The starting design is a 76-residue minibinder that lays its fourth strand alongside a strand of the target, a ribosomal protein S18 acetylase RimI-like enzyme. The structures and binding outcomes here are all in silico predictions, not measurements.

Target: MPRVSLSSPGSSPPYTAPESIRMRPPPVTVPVRVRRAEVSDLDDLVALEESSFAHDRLSRAQYRRHLDSESAQVLVASANHRRFLGTAVVFFRRGSKVARLYSLATKPEARGKGVGSALIEAAEIAARAHRCRSLRLEVRTDNVAAIGIYERLGYTRIGTYPKYYQDGADALRFEKLFA

Starting design: MEGIPLKSKELKEELKKILKKYKLKEQYRFPTEGEIVDAAVVKLDGRLYLRLVVYPIKNGKKAKDPEIIYLELEEK

In silico complex, binder last:
Amino acid sequence: MPRVSLSSPGSSPPYTAPESIRMRPPPVTVPVRVRRAEVSDLDDLVALEESSFAHDRLSRAQYRRHLDSESAQVLVASANHRRFLGTAVVFFRRGSKVARLYSLATKPEARGKGVGSALIEAAEIAARAHRCRSLRLEVRTDNVAAIGIYERLGYTRIGTYPKYYQDGADALRFEKLFA
Amino acid sequence: MEGIPLKSKELKEELKKILKKYKLKEQYRFPTEGEIVDAAVVKLDGRLYLRLVVYPIKNGKKAKDPEIIYLELEEK
């Protein structure tokens, strides 16, 4: 069930996207905002899910349900107010002081610009607002980029789950205790 | 900084210190329709940001959920 991974940064070859005339530039120098997702974000959330994960995908119906759930919080990152950059999904369980970062994905053009880290920090803020003492996640052992981000943000490895994912991949479990 | 709703005088002084030491890389107008409750300098992927936690104010009502805003900084 819990699936937390950044979109693989992938060793994408150097890529220069064709510049669309009068399209918004992809600026990293405008404010990045992280906020609670709304119904108007559903198309972007589903598209990112489909492009980011081969297995264990959240469906449109699941996203729609999570937007209204008291046991979940879906976060979106955007440039300015409009350009969707990524998402995080946090789950809460009644009676637990441990929040779960279930899903984390960023668009390729947002990689290397702190958006993933910003989403993780926002998830920690959401977890603290839910009176949790920690944020826990699982990540594929081969997702070196995500592991690096979690370690830089103060997460520590607390376990391993063999054959955790549908394709048989192992997971590392990380946790950050809040002060 | 004048007219910007801030949670406390201590936060106001901290934000002033940050803006004395660092320059915002892009022009940014701080929200007057939102209360800033936290401000910190953070480093993400080798770049410095001013991270603000802001509760938006709509029609005179403070939102339940915050927005987190990252403004790139550079050294003066």

The binder's I68 and Y70 pair backbone to backbone with the target's V34 and V32, and their side chains rest on a target helix. Salt bridges link the binder's R51, D65 and E67 to the target's E121, R36 and R33, respectively. Binder residues L44, D45 and Y49 meet the target around G112 to S117, while E26, Y28 and L71 lie against the target loop bearing T29 and P31.

Every change is in the binder, and each round is compared with the reference, the best design so far.

## Round 1: near the N-terminus

What does E2->K/G3->E do? Predicted binding is improved, and both changes enter the reference. Neither loop position touches the target steadily before or after, so any effect is presumably indirect. Elsewhere, the binder's Q27 and R29 gain backbone hydrogen bonds to the target's T29, which binder Y28 now also touches, while binder D45 loses its bond to target G114.

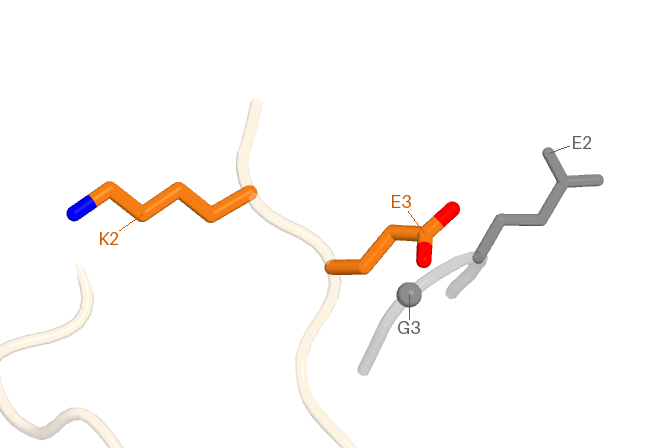
E2->K/G3->E, with the old binder laid onto the new pose and old side chains gray, new ones orange; target residues, blue in close-ups, are too distant to be drawn. These views use one predicted model apiece and draw its polar contacts as dashes; only those that persist from model to model count as bonds in the text.

## Round 2: first helix and third strand

How does K12->M/V53->I fare? It underperforms in silico. Binder position 12 has no steady target contact with either side chain, and position 53 only grazes the target's I125 as valine or isoleucine. The contacts do not explain the decline.

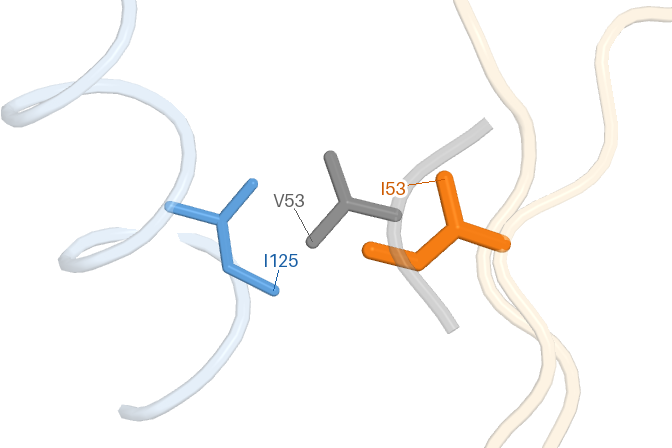
V53->I beside the target's I125.

## Round 3: two loop positions

What comes of I4->L/Q27->E? The design is expected to be a weaker binder. Position 4 stays out of contact. Binder Q27 touches the target's V28 and bonds to the backbone of its T29, but glutamate keeps neither contact, and the binder's Y28 and R29 also let go of T29. A loosened loop is a plausible cause.

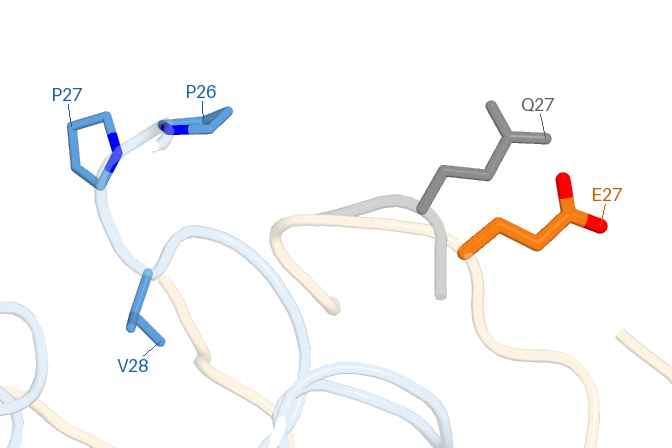
Q27->E with the target's P26, P27 and V28.

## Round 4: the pairing strand

What follows from I68->L/Y70->F? This pair is predicted to bind worse. Both residues keep their backbone pairing, and the leucine reaches the target's E121 as well as A122 and I125. Phenylalanine, however, lacks the hydroxyl that bonds to E121, and the pose shifts. The lost bond may matter, though the leucine could share the cost.

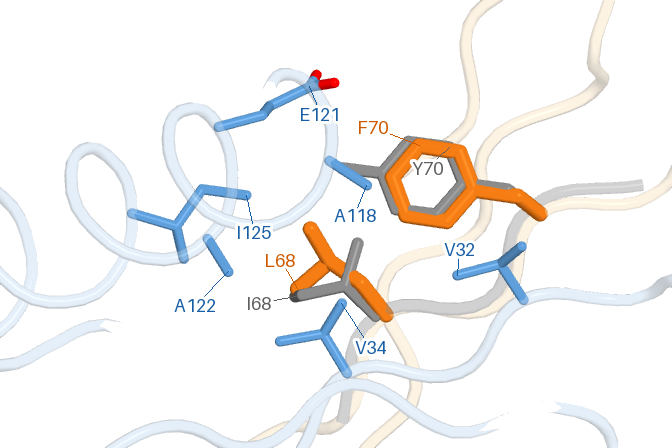
I68->L/Y70->F among the target's V32, V34, A118, E121, A122 and I125.

## Round 5: three acidic residues

How does the design respond to D45->R/D65->H/E67->D? Predicted binding is sharply reduced. Loop position 45 gives up a hydrogen bond to the target's S117 and brings a positive charge near its R152. Histidine at 65 has only a hydrogen bond to target R36 in place of a salt bridge. The shorter aspartate at 67 still pairs with target R33 but leaves R35. Together these suggest a poorer match to an arginine-rich surface.

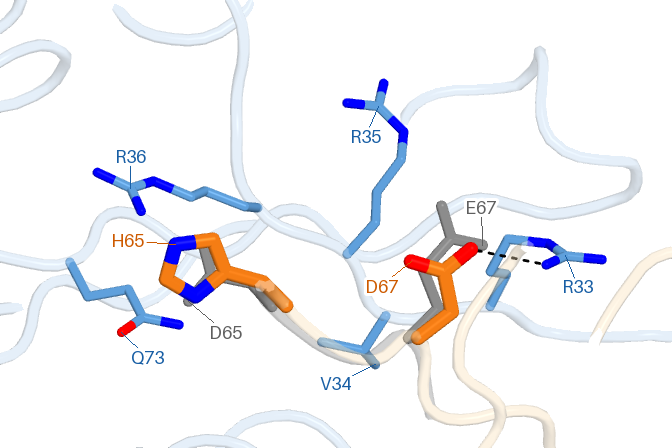
D65->H/E67->D facing the target's R33, R35 and R36.

## Round 6: loop and fourth strand

Where does Q27->T/I68->V lead? It is predicted to be damaging. Valine preserves the isoleucine's contacts with the target's V34, A122 and I125. Threonine moves from the target's V28 and T29 to its P26 and P27, and the pose shifts, bringing binder M1 against target residues 22 to 24. These new contacts apparently do not make up for the lost backbone bonds to T29.

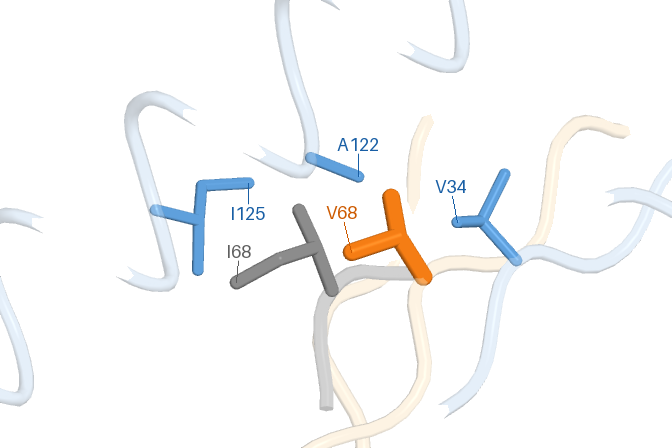
I68->V with the target's V34, A122 and I125.

## Round 7: loop and third strand

What is the effect of E26->D/V53->L? The result is expected to be a much weaker binder. Position 53 still only brushes the target's I125. Aspartate at 26 keeps the charge but loses glutamate's contact with target T29, and the neighboring backbone bonds to T29 go too. Side-chain reach may count here, although the leucine's part is unknown.

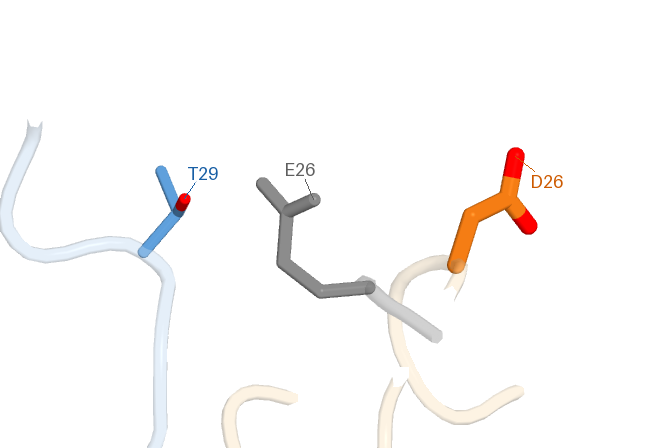
E26->D near the target's T29.

## Round 8: the binder's proline 31

What happens with P31->T/I69->L? Predicted binding is reduced. The binder's loop proline rests against the target's P31 and R33, whereas threonine meets V30 instead. On the fourth strand, leucine at 69 keeps target R33 but loses target P31. Both changes thus withdraw nonpolar contact from the target's proline ring, a possible reason for the decline.

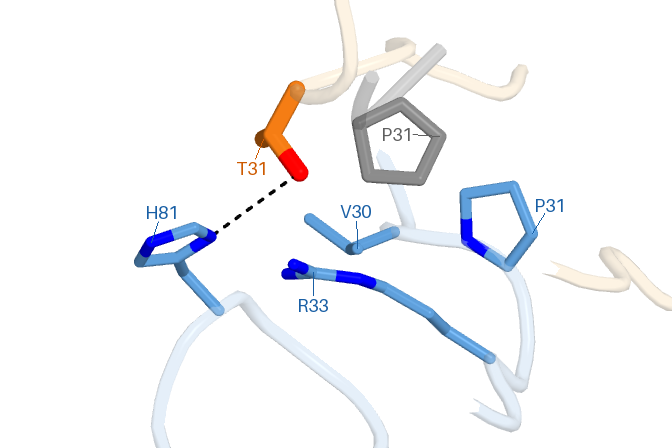
The binder's P31->T near the target's V30, P31 and R33.

## Round 9: two hydrophobic residues

How does L44->M/I69->V compare? It underperforms badly in silico. On the second strand, methionine touches the target's S117 and A118 just as leucine does, but binder D45 and R47 lose hydrogen bonds to target S117 and G112. The smaller valine at 69 keeps target P31 and loses R33. Small losses of fit at both sites may add up.

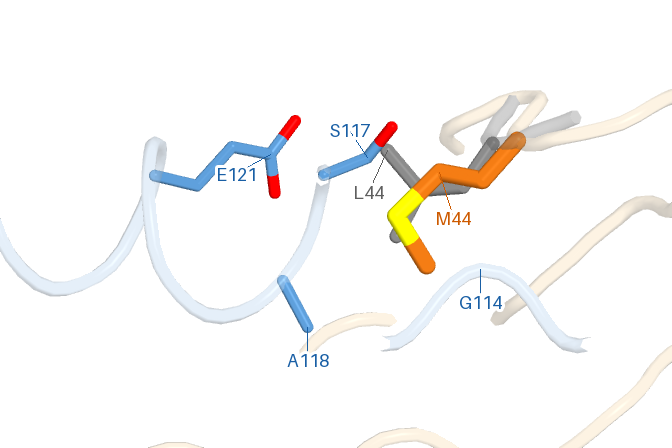
L44->M with the target's G114, S117, A118 and E121.

## Round 10: a loop and two strands

What does P31->K/L44->I/Y49->K bring? It is predicted to bind far worse. Lysine at 31 replaces the proline's snug contacts with a backbone hydrogen bond to target R33. Isoleucine at 44 keeps target S117 but trades A118 for G114, and lysine at 49 retains tyrosine's bond to the backbone of target K113. Lost nonpolar fit may contribute, as may extra positive charge near basic target residues.

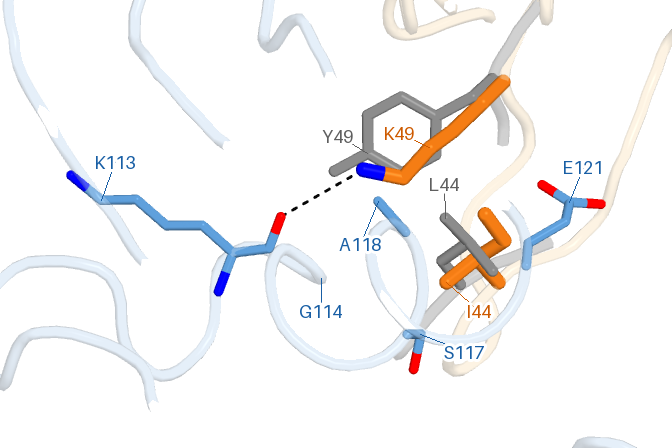
L44->I/Y49->K with the target's K113, G114, S117 and A118.

## Round 11: a tyrosine and a glutamate

How does Y28->V/E67->Q turn out? It is predicted to be highly damaging. The binder's aromatic ring spans the target's T29 and P31, while valine meets only its P27 in a shifted pose. Neutral glutamine at 67 reduces the salt bridge with target R33 to a hydrogen bond and leaves R35. Either loss could be costly.

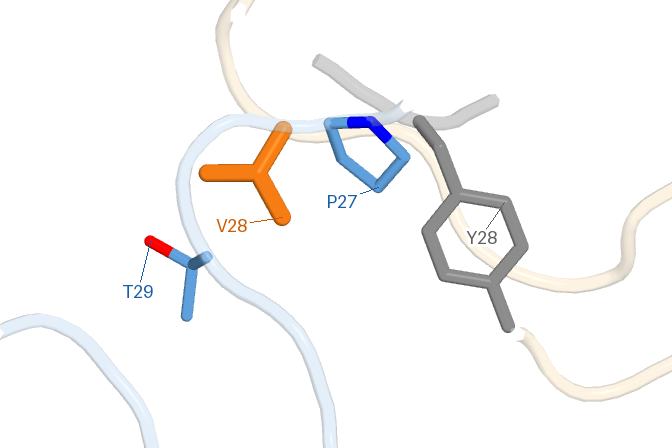
Y28->V near the target's P27 and T29, with the old binder laid onto the new pose.

## Round 12: positions 27, 42 and 67

What results from Q27->T/V42->Y/E67->Q? Predicted binding falls steeply. No reliable placement of the binder emerges, so its new contacts cannot be read. The changes replace a loop residue that bonds to target T29, enlarge a second-strand residue that only skims target E121, and remove the charge facing target R33. Their separate effects are unknown.

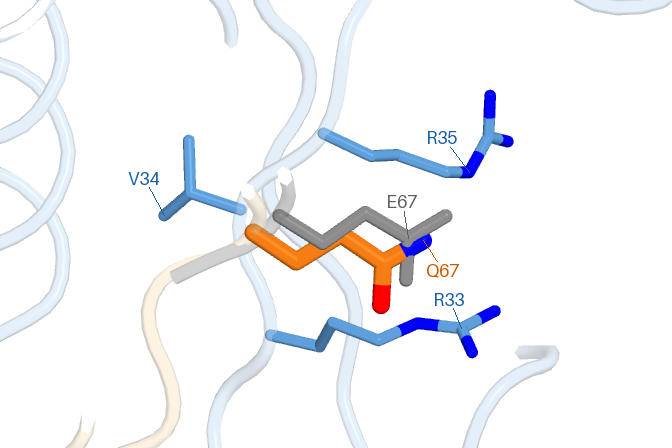
E67->Q with the target's R33, V34 and R35.

## Round 13: neighbors on the fourth strand

What does Y70->F/L71->T do to the design? It is predicted to bind worse. Phenylalanine again keeps the backbone pairing with target V32 and forfeits the hydrogen bond to E121. The smaller, polar threonine loses leucine's contact with target P31, and the pose shifts. Both designs with F70 fall behind, which points to a useful hydroxyl without isolating it.

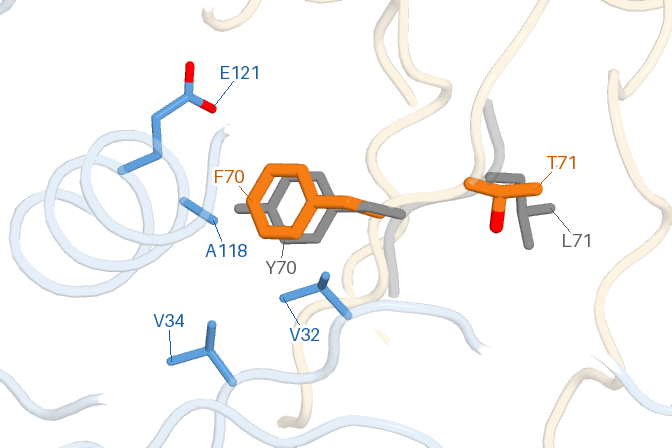
Y70->F/L71->T near the target's V32, A118 and E121, with the old binder laid onto the new pose.

## Round 14: facing the target helix

How does L44->H/R51->N perform? A far weaker binder is expected. Histidine leaves the target's A118 for G114 and E121, hydrogen-bonding to the latter. On the third strand, arginine's salt bridge with E121 and contact with target I125 give way to a single hydrogen bond from asparagine. Neutral bonds seem a poor substitute for a charge pair and hydrophobic cover.

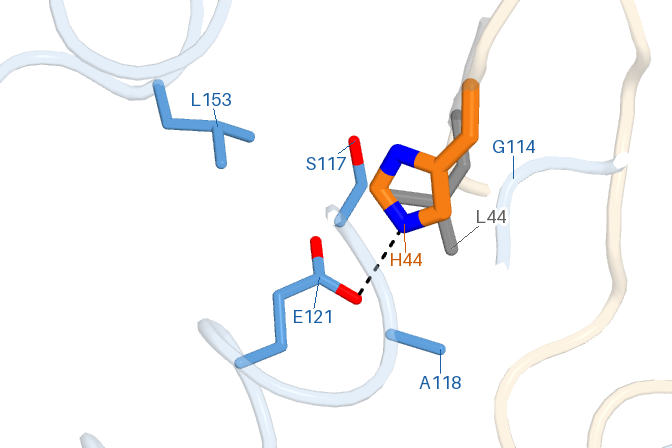
L44->H with the target's G114, S117, A118 and E121.

## Round 15: first helix and loop

What comes of L19->F/P31->E? Predicted binding is greatly reduced. Position 19 makes no steady target contact either way. Glutamate at 31 loses the proline's contacts with the target's P31 and R33, the pose shifts, and binder residues 26 to 28 lose contacts with target T29. Proline's rigidity may help organize this loop, though the bulkier phenylalanine could also disturb the fold.

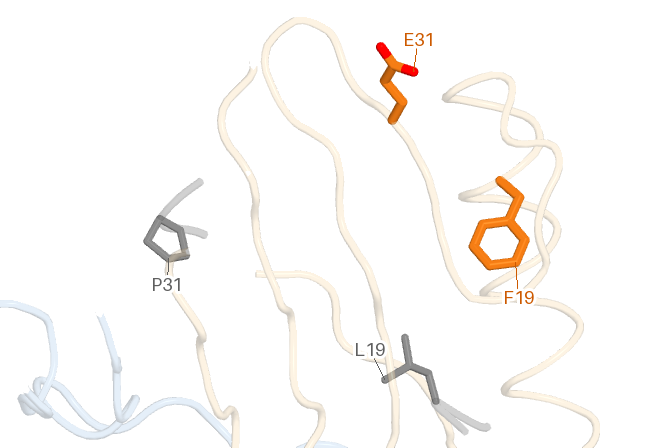
L19->F/P31->E, with the old binder laid onto the new pose and no target residue near enough to draw.

## Round 16: positions 27, 65 and 67

Where does Q27->M/D65->V/E67->P leave the design? It underperforms by a wide margin in silico. The model cannot place this binder with any certainty. Besides replacing the glutamine beside target T29, the changes remove the acids that pair with target R36 and R33. Proline, lacking a backbone NH, may also distort the pairing strand.

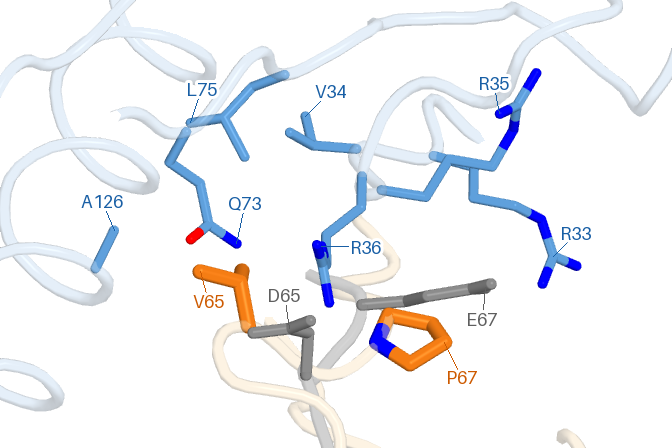
D65->V/E67->P with the target's R33, V34, R35 and R36.

## Round 17: positions 4, 49 and 71

What happens with I4->L/Y49->H/L71->V? The combination outperforms the reference in silico and replaces it. Position 4 stays out of contact, histidine drops tyrosine's bond to target K113, and valine keeps leucine's contact with target P31. Elsewhere, binder E26 gains the target's V30 and P31, and binder D45 bonds to its G114, while binder residues 27 to 29 lose contacts with T29.

The contacts do not clearly explain the gain, since the G114 bond and the T29 losses also occur in designs that fall behind. No single change can take the credit.

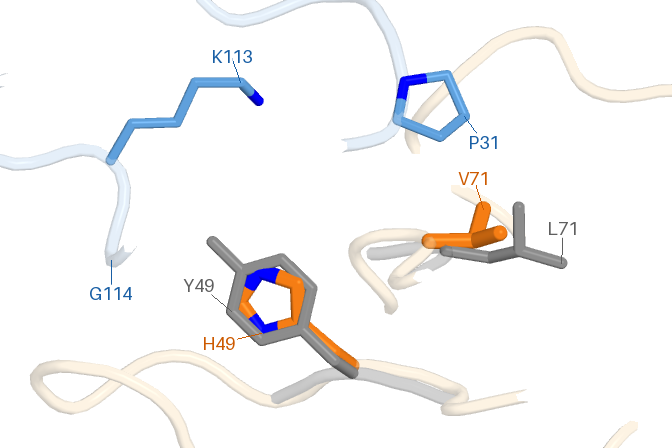
Y49->H/L71->V with the target's P31, K113 and G114.

## The resulting design

The best design overall carries E2->K/G3->E/I4->L/Y49->H/L71->V. It is predicted to bind far better than the start, with a confidently modelled interface.

Final sequence: MKELPLKSKELKEELKKILKKYKLKEQYRFPTEGEIVDAAVVKLDGRLHLRLVVYPIKNGKKAKDPEIIYVELEEK

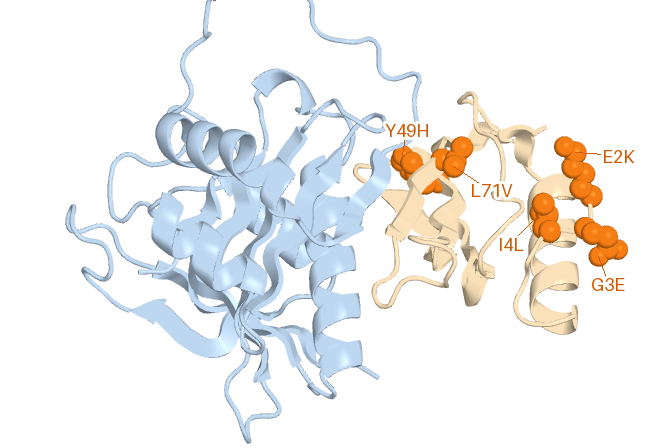
The whole final complex, target pale blue and binder pale orange, with side chains that differ from the start as orange spheres.

## What this target wants

The predictions favor a binder strand paired with the target's V32 and V34. Along it, they favor I68 against target A122 and I125, I69 against target R33, a tyrosine at 70 bonding to target E121, and a hydrophobic residue at 71 against target P31. Binder L44 covers the target's S117 and A118, while binder D45 and R47 bond to the stretch from G112 to S117.

They also favor complementary charges: binder D65, E67, R51 and K58 opposite target R36, R33, E121 and E38, respectively. In the binder's loop, E26, Y28 and P31 look worth keeping, whereas the backbone bonds to target T29 and the bond from position 49 appear dispensable.

Designs that neutralize the tested salt bridges, put a positive charge at 45, remove the hydroxyl at 70, or replace Q27, P31 or L44 are all predicted to bind worse. Because the changes always come in groups, these preferences remain inferences about individual positions.